# Minibinder mutations against a tRNA methyltransferase

The target was an alphaproteobacterial tRNA (cytidine(34)-2'-O)-methyltransferase, an enzyme that methylates a ribose in the anticodon of tRNA.

Target sequence: MLIQPSIALFEPDIPQNAGAIMRLCACLDLPLHVIEPCGFLLDDRKLRRAGMDYLAGVSMSRHVNWQAFEDSTPAHRRILASAHAEVLLPDFDFAPGDIIVMGRESAGAPDYVHQACQHRVRLPLVSGQRSINVAQAASIFAFEACRQLHWFSHLGDETRDDSIE

Starting minibinder, 84 residues: SADEEIDAVLVEGNEALLEIYKQVGKNPKYRKEVREIYDKVFDAHREAKKNKSLSLEERKKKLREVIEEAKEEMRKLVEEILAQ

In silico complex, binder last:
Amino acid sequence: MLIQPSIALFEPDIPQNAGAIMRLCACLDLPLHVIEPCGFLLDDRKLRRAGMDYLAGVSMSRHVNWQAFEDSTPAHRRILASAHAEVLLPDFDFAPGDIIVMGRESAGAPDYVHQACQHRVRLPLVSGQRSINVAQAASIFAFEACRQLHWFSHLGDETRDDSIE
Amino acid sequence: SADEEIDAVLVEGNEALLEIYKQVGKNPKYRKEVREIYDKVFDAHREAKKNKSLSLEERKKKLREVIEEAKEEMRKLVEEILAQ
């Protein structure tokens, strides 16, 4: 069982955001779940342009629907990133193997996804601001979860640049 | 650190629970029961990290006791599924 958090994208609509999140997951060595249907093809040209150079570095699982994702993750808590949640990210305690669920860019997550998630968590944003780009939100959630779980100390010391040596 | 030791106890416990549950594969009819077993362990993990009035070893022991109860609950659930 993994210590690091993972990210789940619920029915992602925008390939550029999915590509950015793939890059995030590759750089932090976080598993990624994609819950279909997507508003784009995963081998779509736009997705390749946004994230192609990181696809080989991502541990990605594709799920035909929410039930398939749910059935494949019985040992994990599902933490929904929601602008309507009462709990703020700085006040939330992550556990090993938590899955951070990102809703759709335009529509968020439907009620059945909310009901299937054990926790809901909100970013503390300036009053009157209730949304932020989903890839930016995913980065903030992932960083905090990794910090709490001491995940950064497990990343290799990859300060080496082969072009310099 | 104390948090990392408590996290390690959780990871071992959840792996043991998953190995028991894998004997029946995925069964959506019992998803809620499986979730409830895991939720008890996660709740105990959070309490173990919060309860600084106990020694680290006492906190780990309490979490292990909940894990052992959860493993027994999971074995009973698996037996029930296999009996069908």
């Amino acid at each position: 069982m993994l210590i690091q958090p993972s990210i789940a994208l619920f029915e992602p609509d925008i390939p550029q955001n999915a590509g950015a999140i793939m890059r995030l997951c590759a750089c932090l060595d976080l598993p990624l779940h994609v819950i279909e249907p997507c508003g784009f093809l995963l081998d779509d040209r736009k997705l390749r342009r946004a994230g192609m150079d990181y696809l080989a570095g991502v541990s990605m699982s594709r799920h035909v629907n929410w039930q398939a994702f749910e059935d494949s993750t019985p040992a994990h808590r599902r933490i929904l990133a929601s602008a309507h949640a009462e709990v703020l990210l700085p006040d939330f305690d992550f556990a090993p193997g938590d899955i951070i669920v990102m809703g759709r860019e335009s529509a968020g997550a439907p009620d059945y996804v909310h009901q299937a998630c054990q926790h809901r968590v909100r970013l503390p944003l300036v009053s009157g601001q209730r949304s932020i780009n989903v890839a930016q939100a995913a980065s903030i959630f992932a960083f905090e979860a990794c910090r709490q779980l001491h995940w950064f100390s497990h990343l290799g010391d990859e300060t080496r640049d082969d072009s310099i040596e | 650190s104390a948090d990392e030791e408590i996290d390690a106890v959780l990871v071992e416990g959840n792996e043991a629970l998953l190995e028991i549950y894998k004997q029946v594969g995925k069964n959506p009819k019992y998803r809620k029961e499986v979730r409830e077993i895991y939720d008890k362990v996660f709740d105990a993990h959070r309490e173990a990290k919060k309860n600084k009035s106990l020694s680290l070893e006492e906190r780990k022991k309490k979490l292990r006791e909940v894990i052992e109860e959860a493993k027994e609950e999971m074995r009973k659930l698996v037996e029930e599924i296999l009996a069908q």

The site consisted mostly of target loops: the N-terminus at Met1, the stretch from Pro74 to Arg77, and Ala95 and Pro96. The acidic residues Glu70, Asp71 and Asp93 lay around them. The binder faced this surface with its first two helices.

All structures and effects here were computed, with each outcome decided by a prediction of the interface and never by an assay. Each mutant was made from the current lead, initially the starting design, and compared with it.

## K26N and H45Y

The binder's Lys26, in a loop, lay against target Asp71, and His45 in helix 2 rested on target Ala95. The K26N/H45Y form was predicted to grip the target far less tightly. No reliable pose emerged. Losing a positive charge beside an aspartate may have hurt, but this pair could not separate that from the larger ring at 45.

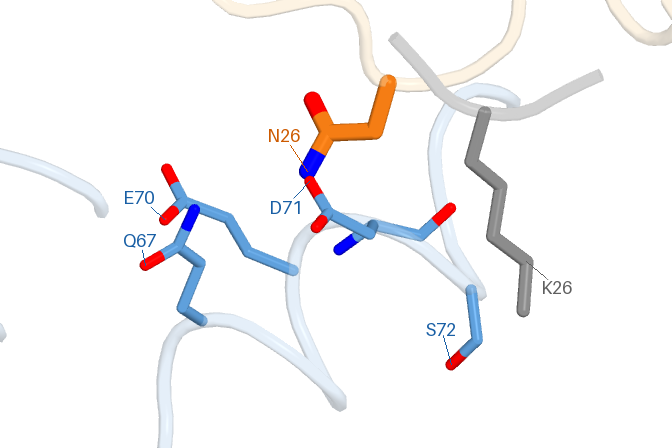
K26N on the lead's pose near target Glu70 and Asp71, with the old side chain gray, the new one orange and target residues blue. Only one of the repeated predictions is pictured each time, with dashes for its possible hydrogen bonds; only those that persist from model to model count as bonds in the text.

## D3N and K26L

Binder Asp3, in helix 1, only grazed target His150, while Lys26 met target Asp71. In the D3N/K26L mutant, predicted recognition of the target was much poorer. The binder could not be placed with confidence. Leucine offers an aspartate neither charge nor hydrogen bonds, which may have mattered, although Asp3 lost its charge too.

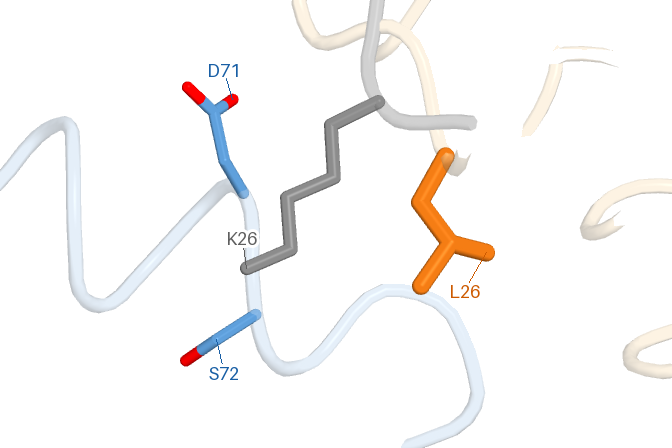
K26L on the lead's pose, beside target Asp71 and Ser72.

## V11Q and R46I

Val11 in binder helix 1 sat against target Met1 and Pro96, and Arg46 in helix 2 formed a salt bridge with target Asp93. This mutant's modelled grip was looser than before. Gln11 kept the valine's contacts and added hydrogen bonds to the backbone of target Met1 and Leu2. Ile46 only brushed target Arg77 and Asp93, and binder Lys50 took over the salt bridge. The new polar contacts apparently did not offset losing the arginine or putting an amide between nonpolar residues.

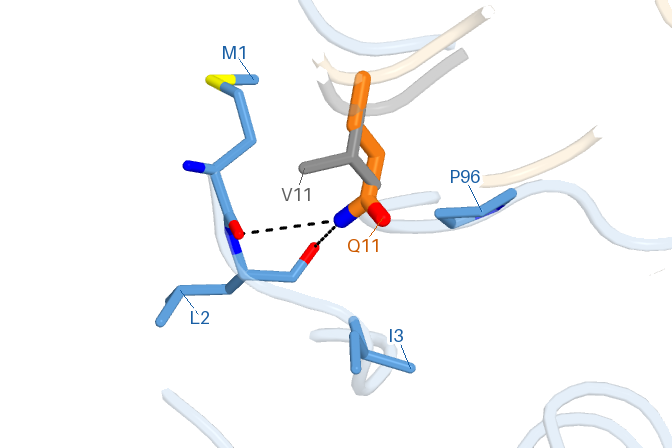
V11Q among target Met1, Leu2, Ile3 and Pro96.

## D39T and F42H

In binder helix 2, Asp39 made marginal contact with target Gln118, and Phe42 lay across target Ala75, Arg77 and Ala95. The D39T/F42H form was computed to hold the target far more weakly. Its position was uncertain. Histidine is smaller and more polar than phenylalanine and probably covered the alanines less well, though D39T may have contributed.

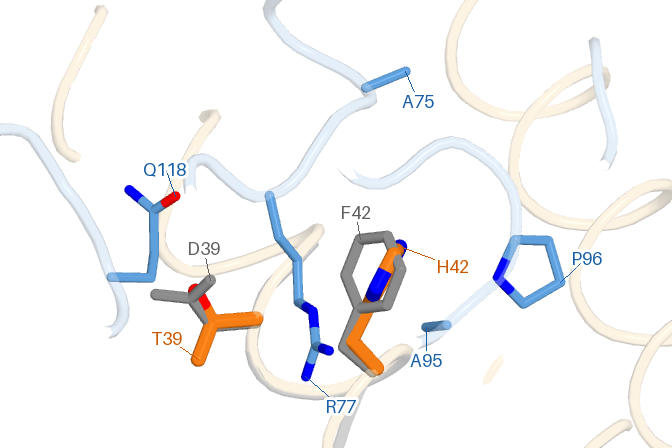
F42H and D39T on the lead's pose, near target Ala75, Arg77, Ala95 and Gln118.

## K26N and F42L

These mutations replaced the binder's lysine beside target Asp71 and its ring over target Ala75, Arg77 and Ala95. Recognition was predicted to be much poorer. There was no dependable model of the complex. Leucine kept position 42 hydrophobic but lacked a broad, flat face. Since K26N had already appeared in a large loss, this said little about leucine itself.

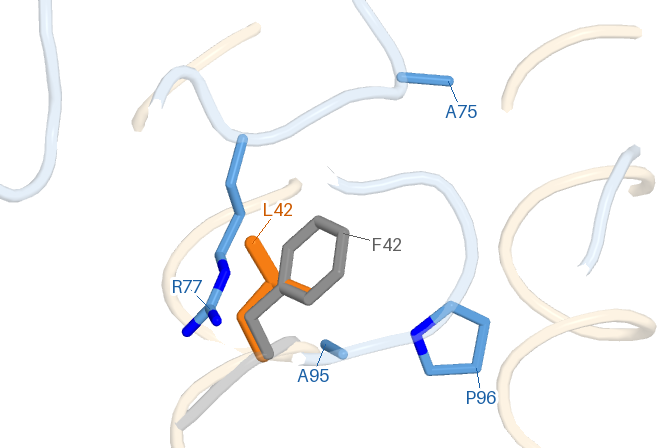
F42L on the lead's pose, facing target Ala75, Arg77, Ala95 and Pro96.

## K26M and Y38F

Binder Lys26 touched target Asp71, and Tyr38 in helix 2 rested on target Pro74 and Ala75. The mutant's expected grip was far looser than before. The prediction settled on no clear pose. Methionine approximates lysine's length without its charge, and phenylalanine keeps tyrosine's ring without its hydroxyl. Given the earlier Lys26 mutants, the lost charge was the likelier cause.

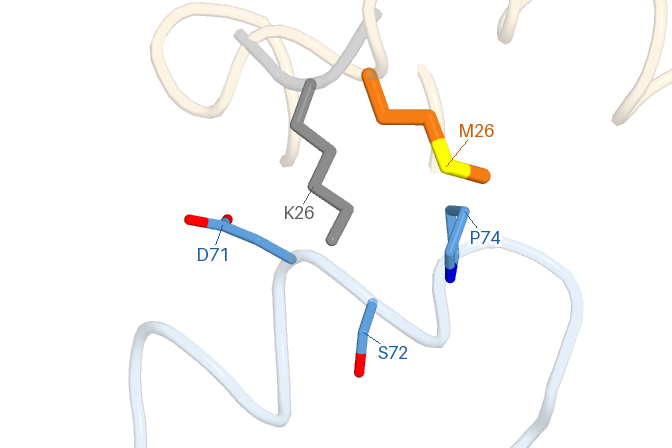
K26M on the lead's pose, near target Asp71, Ser72 and Pro74.

## N14I and F42Q

Asn14 in binder helix 1 contacted target Met1, while Phe42 spanned target Ala75, Arg77 and Ala95. The N14I/F42Q form was predicted to bind much less tightly. It had no convincing placement. Isoleucine is a reasonable neighbor for methionine, so suspicion fell more on trading the aromatic ring for a flexible, polar glutamine.

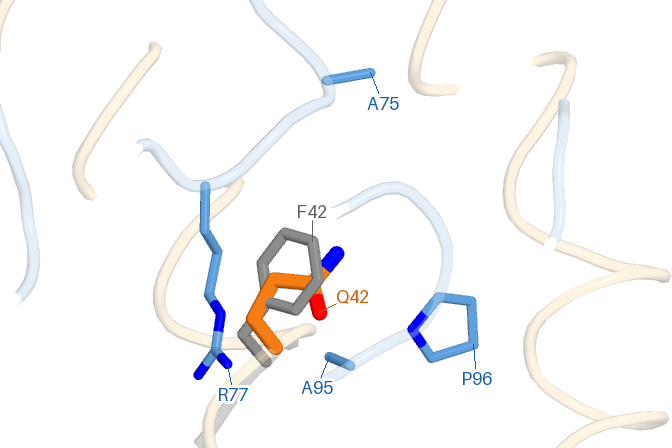
F42Q on the lead's pose, beside target Ala75, Arg77, Ala95 and Pro96.

## R35L and Y38F

Arg35 in binder helix 2 hydrogen-bonded to the backbone of target Pro74 and His76 and touched Gln118, though it sat close to the like charge of target Arg78. Binder Tyr38 covered target Pro74 and Ala75. In this mutant, computed recognition was poorer. Phe38 kept the tyrosine's contacts, but Leu35 reached only Pro74, and binder Tyr21 lost contact with that proline. The backbone hydrogen bonds were probably worth more than any relief from charge repulsion.

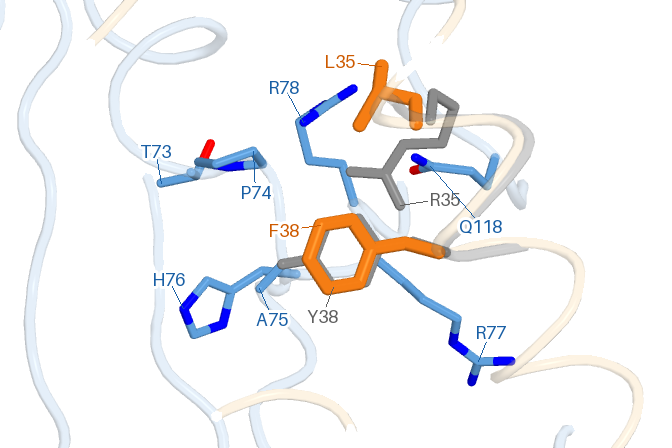
R35L and Y38F along the target stretch from Thr73 to Arg78, with Gln118 nearby.

## E4I and F42R

Glu4 in binder helix 1 lay against target His150, and Phe42 against target Ala75, Arg77 and Ala95. The mutant's predicted grip was far looser than the lead's. No trustworthy pose was found. Arginine at 42 would bring a positive charge to two alanines and another arginine, a plausible mismatch, although the effect of E4I was unresolved.

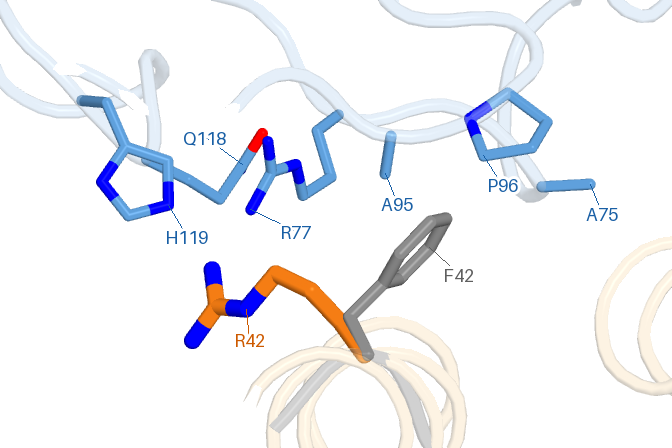
F42R on the lead's pose, near target Ala75, Arg77, Ala95 and Gln118.

## K26E and H45F

Binder Lys26 neighbored target Asp71, and His45 sat on target Ala95. The K26E/H45F form was modelled as gripping far less tightly. Its binding position remained unclear. Phenylalanine seems compatible with an alanine, whereas glutamate could repel Asp71, in keeping with the other mutants that lost Lys26.

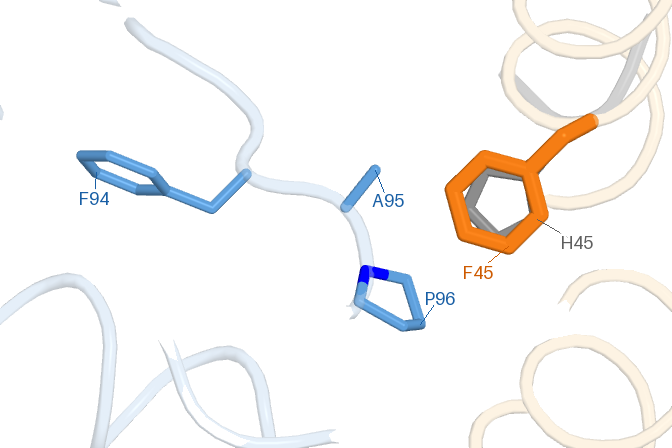
H45F beside target Phe94, Ala95 and Pro96.

## R31I and H45Y

Arg31 in binder helix 2 made salt bridges with target Glu70 and Asp71, while His45 touched target Ala95. Predicted recognition was poorer in this mutant. Ile31 gave up the salt bridges and lay against target Pro74, and Tyr45 extended across Ala95 to Pro96. Losing the charge pairing probably outweighed the added nonpolar contact.

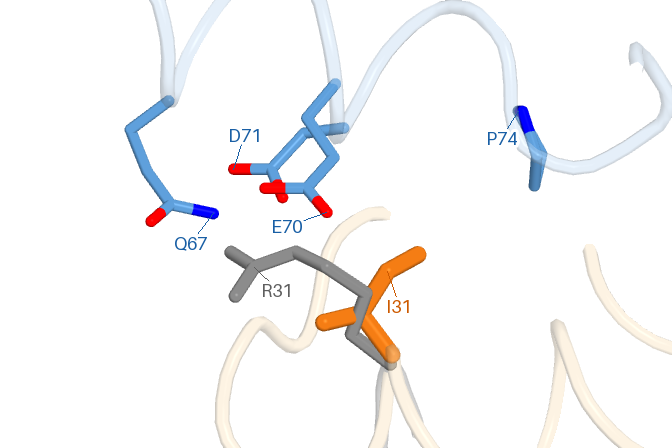
R31I near target Gln67, Glu70, Asp71 and Pro74.

## Y38E and F42I

Binder Tyr38 covered target Pro74 and Ala75, and Phe42, a helical turn away, covered target Ala75, Arg77 and Ala95. The computed grip became far looser than before. The complex could not be modelled with confidence. Replacing both rings, one with a charge and one with a shorter branched chain, probably dismantled the central packing.

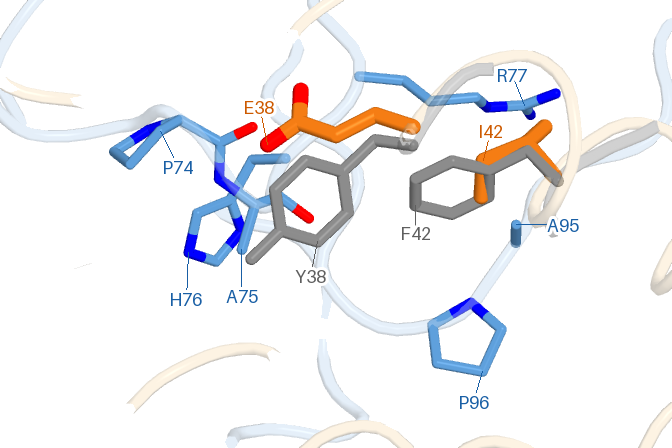
F42I and Y38E on the lead's pose, facing target Pro74 to Arg77, Ala95 and Pro96.

## D7N and H45Y

Asp7 in binder helix 1 rested on target Pro96, and His45 on target Ala95. The D7N/H45Y form was predicted to grip more tightly, and it became the current lead. Asn7 stayed on Pro96, while Tyr45 touched both Ala95 and Pro96. A neutral amide and a larger ring may both suit this nonpolar patch, but neither was tried alone. The gain also suggested that the earlier losses with H45Y came from K26N and R31I.

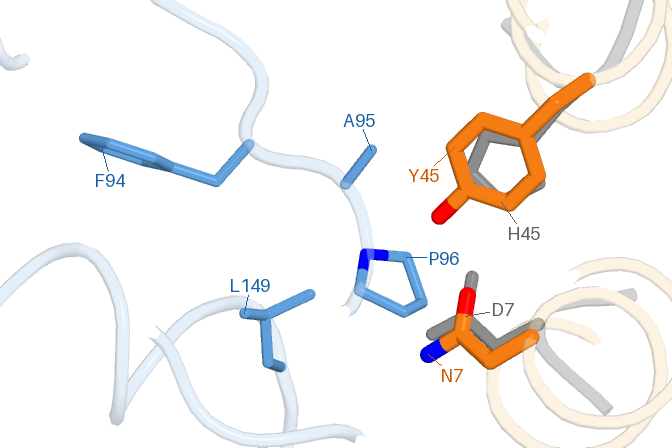
H45Y and D7N around target Phe94, Ala95, Pro96 and Leu149.

## N7F and Y45E

In the current lead, Asn7 touched target Pro96, and Tyr45 lay over target Ala95 and Pro96. In the N7F/Y45E mutant, expected recognition was much poorer. No credible pose remained. Glutamate put a charge against a nonpolar patch, and phenylalanine may have been too bulky at 7. Either could explain the loss.

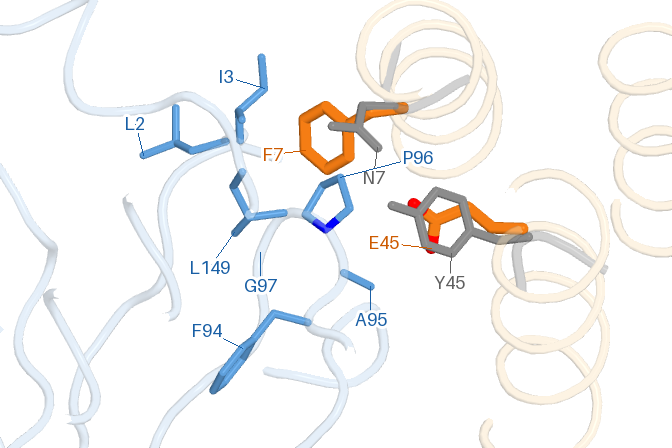
N7F and Y45E on the lead's pose, near target Leu2, Ile3, Ala95 and Pro96.

## V24G and Y38F

Val24 in binder helix 1 had no consistent target contact, and Tyr38 rested on target Pro74 and Ala75. This mutant's predicted grip was tighter than before, and both mutations were carried forward. Gly24 made no lasting contact either, and Phe38 kept the same partners, so the contacts did not explain the gain. The hydroxyl appeared dispensable here, suggesting that the earlier losses with Y38F came from K26M and R35L.

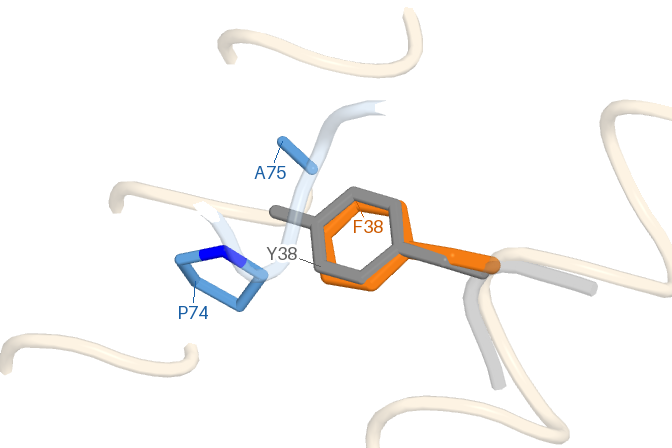
Y38F against target Pro74 and Ala75.

## Final design

The best design carried D7N, V24G, Y38F and H45Y. Its interface was confidently modelled, and it was predicted to bind better than the starting design.

Final sequence: SADEEINAVLVEGNEALLEIYKQGGKNPKYRKEVREIFDKVFDAYREAKKNKSLSLEERKKKLREVIEEAKEEMRKLVEEILAQ

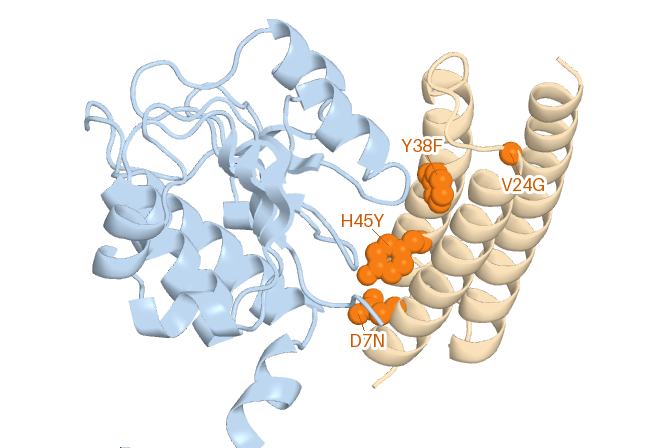
The final complex, with the target pale blue, the binder pale orange and side chains that differ from the start as orange spheres.

## What the target wanted from a binder

The predictions favored a row of aromatic rings along binder helix 2: Phe38 on target Pro74 and Ala75, Phe42 between target Ala75 to Arg77 and Ala95, and Tyr45 on target Ala95 and Pro96. Helix 1 supported them with Asn7, Leu10 and Val11 around target Pro96 and Tyr21 on target Pro74, while Asp3 and Glu4 met target His150.

They also favored keeping the binder's positive charges: Arg31 for target Glu70 and Asp71, Arg35 for the backbone of target Pro74 and His76, and Lys26. Every mutant lacking Lys26 was predicted to be far weaker, although its contact with Asp71 was not evident in the final model.

The predictions argued against replacing Phe42 with a polar, charged or aliphatic residue, putting glutamate at 38 or 45, and trading the arginines at 31, 35 or 46 for hydrophobic side chains. Because all mutations came in pairs, these preferences remained inferences, best supported at 26 and 42, where several different replacements pointed the same way.